Researcher: The target is 6,7-dimethyl-8-ribityllumazine synthase from Alphaproteobacteria, an enzyme of riboflavin synthesis. The site spans helices and loops, where acidic side chains mix with hydrophobic ones and arginines.

The target sequence is: MSKRVLIVEARFYADIADMMFDAAADVLKKSAIQFDRISLPGSFELAPAIAMAAQTGKYDGYLALGCVIKGETNHFELVCNEAARAIQNLSVERQLPIGFGLITAYNDEQAWARARVDGENYGGRAAAACLRMMELKAGFQAPSAKLKVSN

The starting design, an 81-residue minibinder, is: MRSIAEELEEIFERKYGKGIDELREADDETIRRAAAYARFFLRMLRRRGEIEEYPPADPSTESARAALDMAVEAIERERRQ

Structure prediction before any mutation:
Amino acid sequence: MSKRVLIVEARFYADIADMMFDAAADVLKKSAIQFDRISLPGSFELAPAIAMAAQTGKYDGYLALGCVIKGETNHFELVCNEAARAIQNLSVERQLPIGFGLITAYNDEQAWARARVDGENYGGRAAAACLRMMELKAGFQAPSAKLKVSN
Amino acid sequence: MRSIAEELEEIFERKYGKGIDELREADDETIRRAAAYARFFLRMLRRRGEIEEYPPADPSTESARAALDMAVEAIERERRQ
């Protein structure tokens, strides 16, 4: 069976969401990984959506894409901290391969620098991390123990 | 220090090999992908008070072309100053 990734994206900032998705999709396509896309209102919804999807057994990995900019959302620190904590808990406690691409920025210029593909490329980086964690999980589960160790 | 307009143009040249004017002639997929960058650029200009409105971020190619057209106009306005 071919590998499949679920991309969950917070679309509160739809322009940033599209930039990040575009970069992530390019990474997945280059690796011949199939993917589905689910759009969500905000970053609070990222972890619950992954948790529900994980129960289906359909996906080999997950991408959480989102952006929170201070001053445009109430309780900036609350959203950032709780979204990150919930995603990290899923990764560790349920052993899910998750690429984490949550931009947390104090202004539009910081978000721009983090989203753009020729900048920090958070979307592409999250996709690459997802693929690496999928590889690690599969390697530890292989009967012959042929674990690929990346540089 | 580069202006936001110069940064946008650099991204388009690096990613698509085209100036922003040339992207108007690109295929629909390229236009839709480029529009995400154009929309972010326009949002930054709106936050600075340099424009009042920008097109809604719906998935249509028409909306994407409108965003690119507005970005071109904003860049040209900046160059005239």

How do they meet?

Modeller: Through the binder's first and third helices. All structures and binding effects here are predicted by computation rather than measured in a laboratory. Each step makes one replacement in the best design so far and is compared with it.

Researcher: Is R43F likely to hurt the interaction with the target?

Modeller: Yes, it is predicted to hurt, so Arg43 stays. From the binder's third helix, it forms salt bridges with target Asp15 and Asp108. The phenylalanine variant cannot be placed reliably, probably because a neutral ring offers those acids no partner.

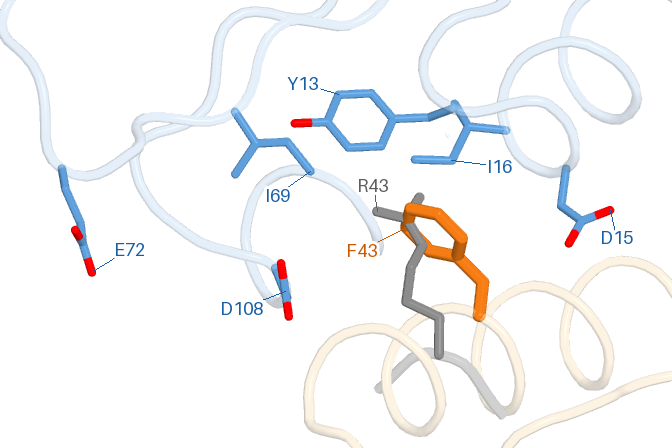
R43F near target Asp15 and Asp108, with the old side chain gray, the new one orange and target residues blue. Here and below, any dashes link polar atoms that lie close in one sampled model; the text follows the consensus of the predictions, so the two can differ.

Researcher: Is F40M likely to make the binder stickier?

Modeller: Yes, it is predicted to be stickier, and F40M is carried forward. Binder Phe40, in the third helix, rests against target Ile16, Met19, Asp108, Ala111 and Trp112. Methionine keeps all but Ala111. The contacts alone don't explain the gain, though a flexible hydrophobic chain may fit better than a rigid ring.

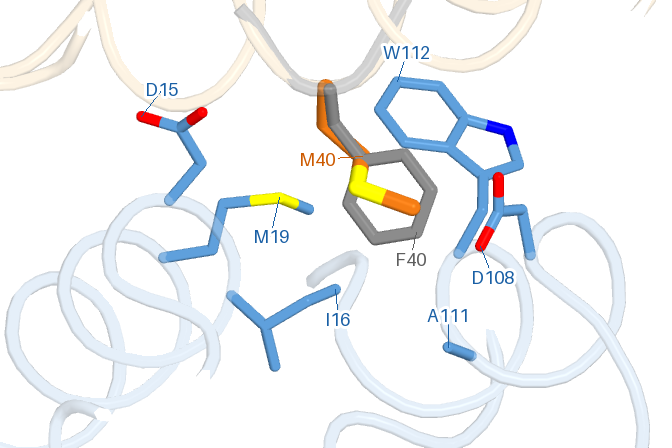
F40M with target Ile16, Met19, Asp108, Ala111 and Trp112.

Researcher: If Y37Q were made, would binding suffer?

Modeller: Yes, predicted binding suffers greatly, so Tyr37 stays. This third-helix binder residue lies against target Met19 and hydrogen-bonds to target Asp22. With glutamine, no dependable arrangement emerges. Glutamine can form hydrogen bonds, but presumably lacks the ring's reach and packing surface.

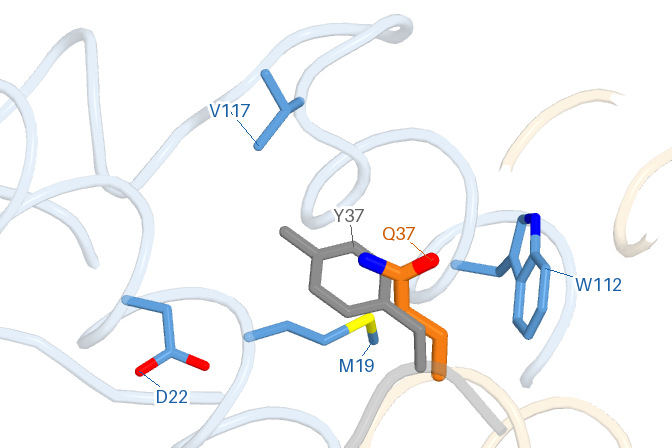
Y37Q with target Met19, Asp22, Trp112 and Val117.

Researcher: Is A57Y likely to hurt the interaction?

Modeller: No, the predicted interaction stays about the same, and the replacement is not kept. Ala57, in a binder loop, only grazes target Ala14 and Asp15. Tyrosine sits against target Ala14 and hydrogen-bonds to target Arg11 and Asp18. The contacts don't explain why this brings no gain.

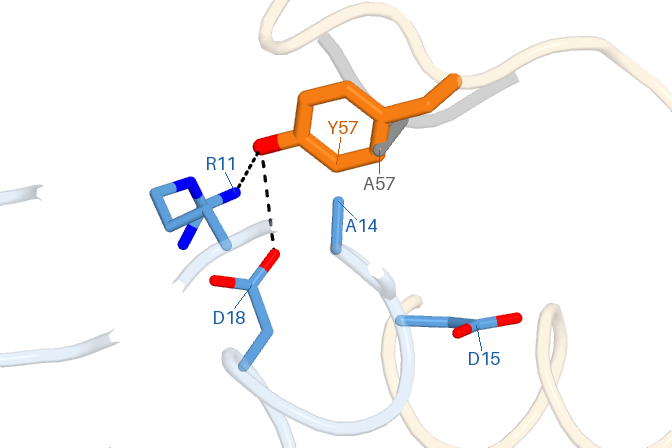
A57Y with target Arg11, Ala14, Asp15 and Asp18.

Researcher: Is F41Y likely to make the binder stickier?

Modeller: No, predicted binding is essentially unchanged, so Phe41 stays. From the binder's third helix it just brushes target Trp112, and tyrosine makes no consistent target contact. The added hydroxyl apparently finds no partner there.

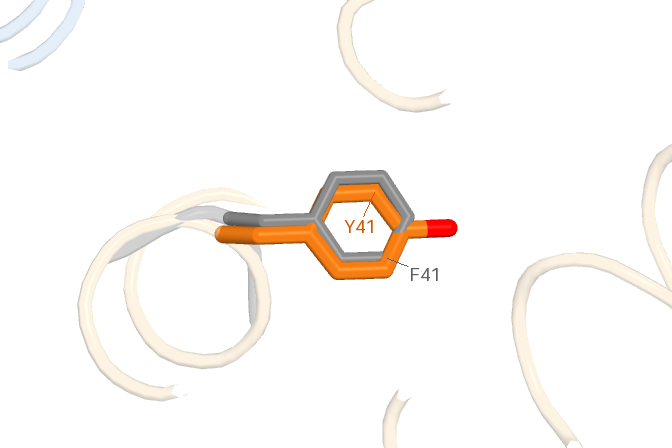
F41Y, with no target residue close enough to be drawn.

Researcher: If E7M were made, would binding suffer?

Modeller: Yes, modelled binding drops sharply, and Glu7 remains. In the binder's first helix, it hydrogen-bonds to target Trp112 and lies against target Arg116, forming a salt bridge. Methionine can replace neither polar bond, which may be why its complex is uncertain.

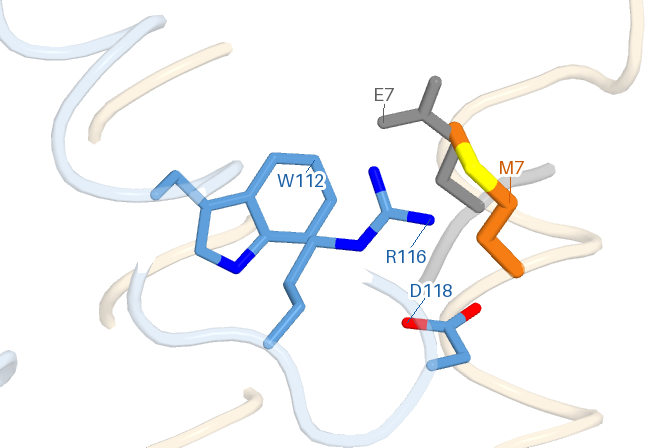
E7M with target Trp112, Arg116 and Asp118.

Researcher: Would M44R be likely to hurt the interaction?

Modeller: Yes, it is expected to hurt, so Met44 stays. This third-helix binder residue nestles against target Asp108, Glu109 and Trp112. Arginine might seem suited to those acids, but yields no trustworthy placement. Hydrophobic packing against the tryptophan may matter more than another charge.

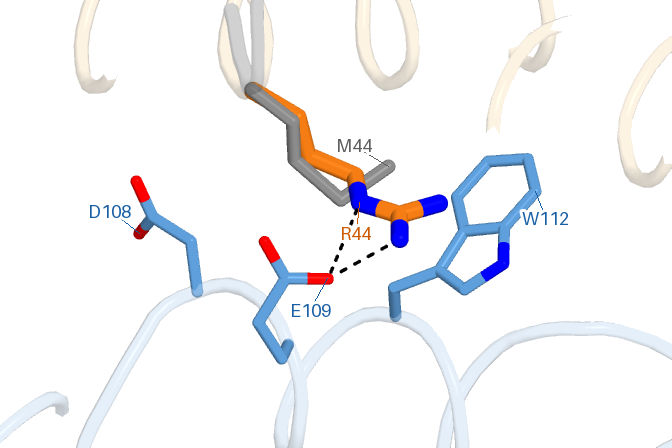
M44R with target Asp108, Glu109 and Trp112.

Researcher: Is Y37F likely to make the binder stickier?

Modeller: No, it is predicted to be far less sticky and is dropped. Phenylalanine retains the ring that meets target Met19 but lacks the hydroxyl that bonds to target Asp22, and the binder's position becomes unclear. The ring alone appears insufficient.

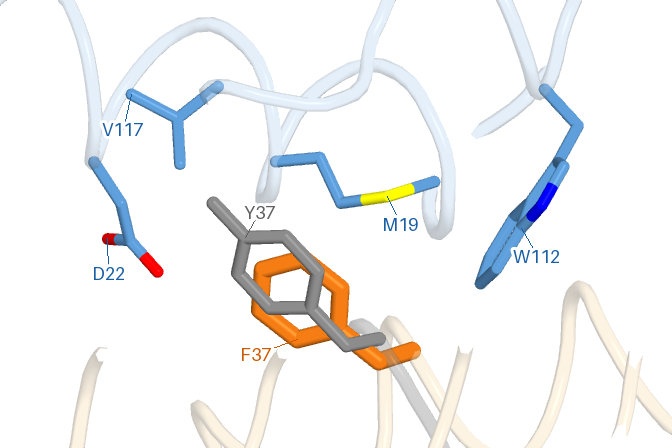
Y37F with target Met19, Asp22, Trp112 and Val117.

Researcher: With E7Y, would binding suffer?

Modeller: Yes, predicted binding suffers badly, so binder Glu7 stays. No reliable structure shows where tyrosine goes. It could in principle hydrogen-bond to target Trp112, but it is bulky and has no charge to pair with target Arg116.

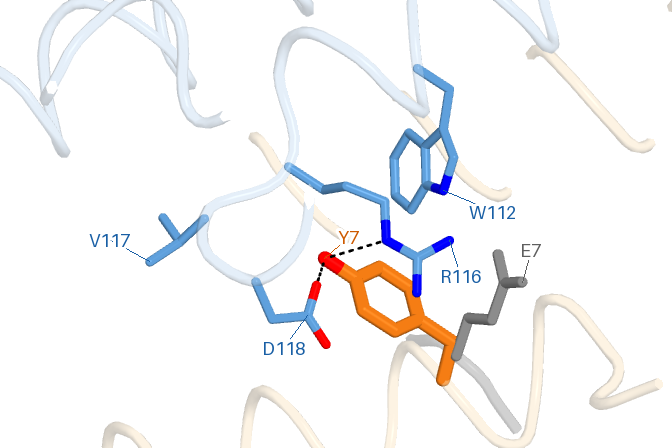
E7Y with target Trp112, Arg116, Val117 and Asp118.

Researcher: Is Y37E likely to hurt the interaction?

Modeller: Yes, the computed interaction weakens, and binder Tyr37 remains. The new contacts are uncertain, but glutamate gives up the ring against target Met19 and may repel target Asp22, the former hydrogen-bond partner.

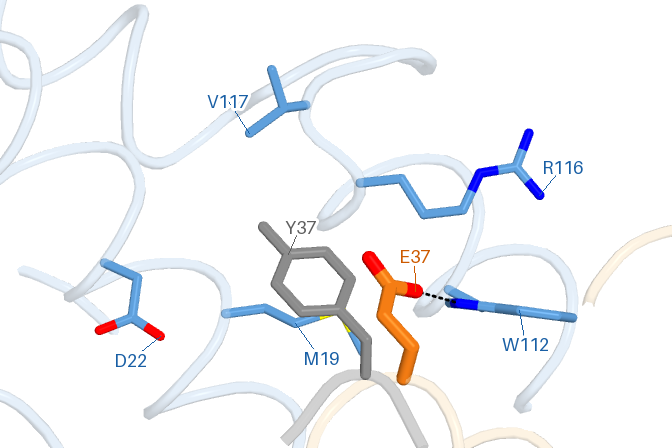
Y37E with target Met19, Asp22, Trp112 and Arg116.

Researcher: Is K15M likely to make the binder stickier?

Modeller: Yes, it is predicted to be far stickier, and K15M joins F40M. Lys15, in the binder's first helix, forms salt bridges with target Asp22 and Asp26, whereas methionine settles against target Val117. Binder Tyr37 gains contact with target Trp112, and binder Arg14 pairs with target Asp118, though it also nears the like-charged target Arg116. Some contacts go, including the bridge from binder Arg33 to target Asp22. Hydrophobic packing plausibly outweighs salt bridges that compete with water.

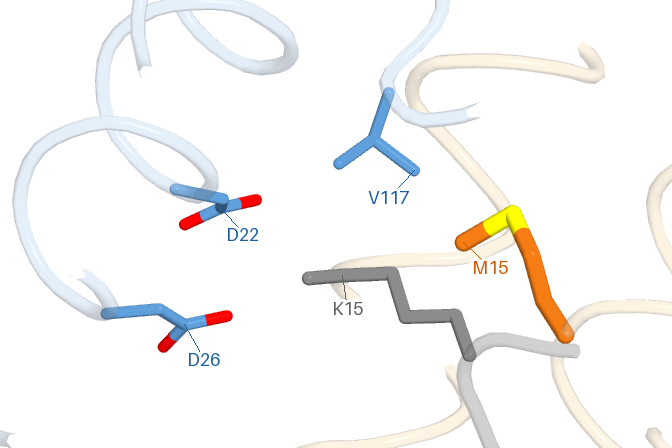
K15M with target Asp22, Asp26 and Val117.

Researcher: If R47Y were made, would binding suffer?

Modeller: Yes, predicted binding suffers, so Arg47 stays in the binder's third helix. Both side chains only skim target Asp108, so direct contacts don't explain the loss. Longer-range attraction between arginine and this acidic patch may contribute.

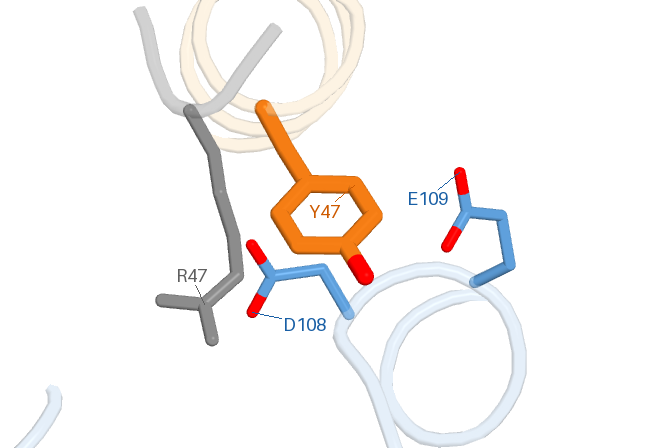
R47Y with target Asp108 and Glu109.

Researcher: Is E7L likely to hurt the interaction?

Modeller: Yes, a large loss is predicted, and binder Glu7 stays. Leucine loses the hydrogen bond to target Trp112 and the salt bridge to target Arg116, which it scarcely reaches. Binder Leu8 gains contact with that tryptophan, but binder Met15 leaves target Val117. Every neutral replacement tried here does much worse, suggesting that the carboxylate matters.

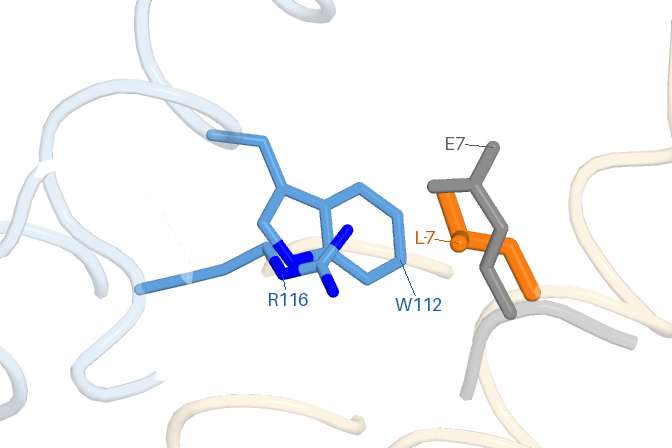
E7L with target Trp112 and Arg116.

Researcher: Is A57Y, now on the design carrying F40M+K15M, likely to make the binder stickier?

Modeller: Yes, it is predicted to be stickier, and it is kept. Binder Ala57 has no stable target contact, while tyrosine hydrogen-bonds to target Arg11 and Asp18 and leans on target Ala14 and Asp18. Among other shifts, binder Leu8 meets target Trp112, and binder Glu7 trades its hydrogen bond to that ring for packing. Only K15M distinguishes this step from the earlier A57Y, so it may seat the binder in a way that lets similar tyrosine contacts pay off.

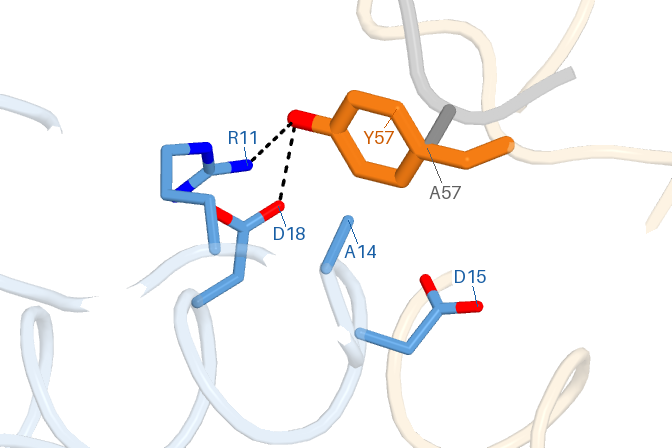
A57Y with target Arg11, Ala14, Asp15 and Asp18.

Researcher: If A36H were made, would binding suffer?

Modeller: Yes, modelled binding falls steeply, so Ala36 stays. This third-helix binder residue tucks against target Asp15. Histidine instead touches target Asp18 and Met19 and hydrogen-bonds to target Asp22, but binder Glu7, Leu8 and Ile11 all lose their packing against target Trp112. The larger side chain may lever the first helix away.

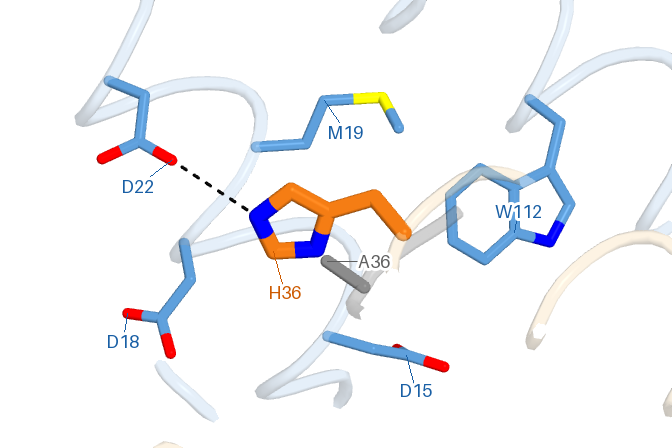
A36H with target Asp15, Asp18, Met19, Asp22 and Trp112.

Researcher: Is L8F likely to make the binder stickier?

Modeller: No, it is predicted to be much less sticky, so Leu8 stays in the binder's first helix. Both side chains contact target Trp112. Binder Met40 gains contact with target Met19, but binder Met15 loses target Val117. The bulkier ring perhaps shifts the helix out of place.

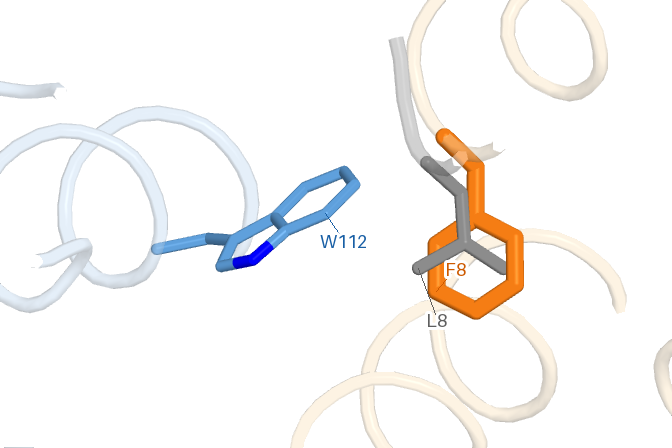
L8F with target Trp112.

Researcher: Which design is best overall?

Modeller: The one carrying F40M+K15M+A57Y. It is predicted to bind far better than the starting design, and its interface is modelled with confidence.

Its sequence is: MRSIAEELEEIFERMYGKGIDELREADDETIRRAAAYARMFLRMLRRRGEIEEYPPYDPSTESARAALDMAVEAIERERRQ

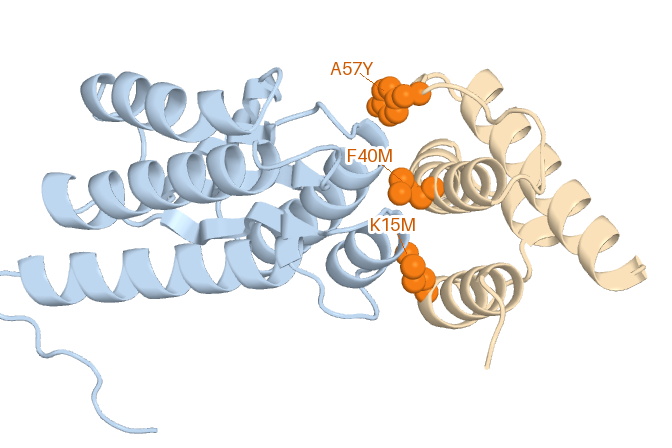
The whole final complex, with the target pale blue, the binder pale orange and the side chains of F40M+K15M+A57Y as orange spheres.

Researcher: What does this target want from a binder?

Modeller: The predictions favor well-fitted hydrophobic packing around target Trp112, supplied by binder Leu8, Ile11, Met40 and Met44, with binder Met15 against target Val117. Binder position 37 favors tyrosine, apparently for both ring and hydroxyl: in the final model it lies against target Met19, Trp112 and Arg116 and hydrogen-bonds to the backbone of target Val117.

Around that core, they favor complementary charges. Binder Glu7 pairs with target Arg116, while binder Arg43, Arg47 and Arg48 meet the acidic patch at target Asp108 and Glu109. Binder Tyr57 adds hydrogen bonds to target Arg11 and Asp18, with a predicted benefit only once binder Met15 is present.

In the binder, they argue against neutral side chains at position 7, aromatics in place of Arg43 or Arg47, arginine at 44, and extra bulk at 8 or 36. A new contact appears worthwhile only if the first helix stays seated against target Trp112 and Val117.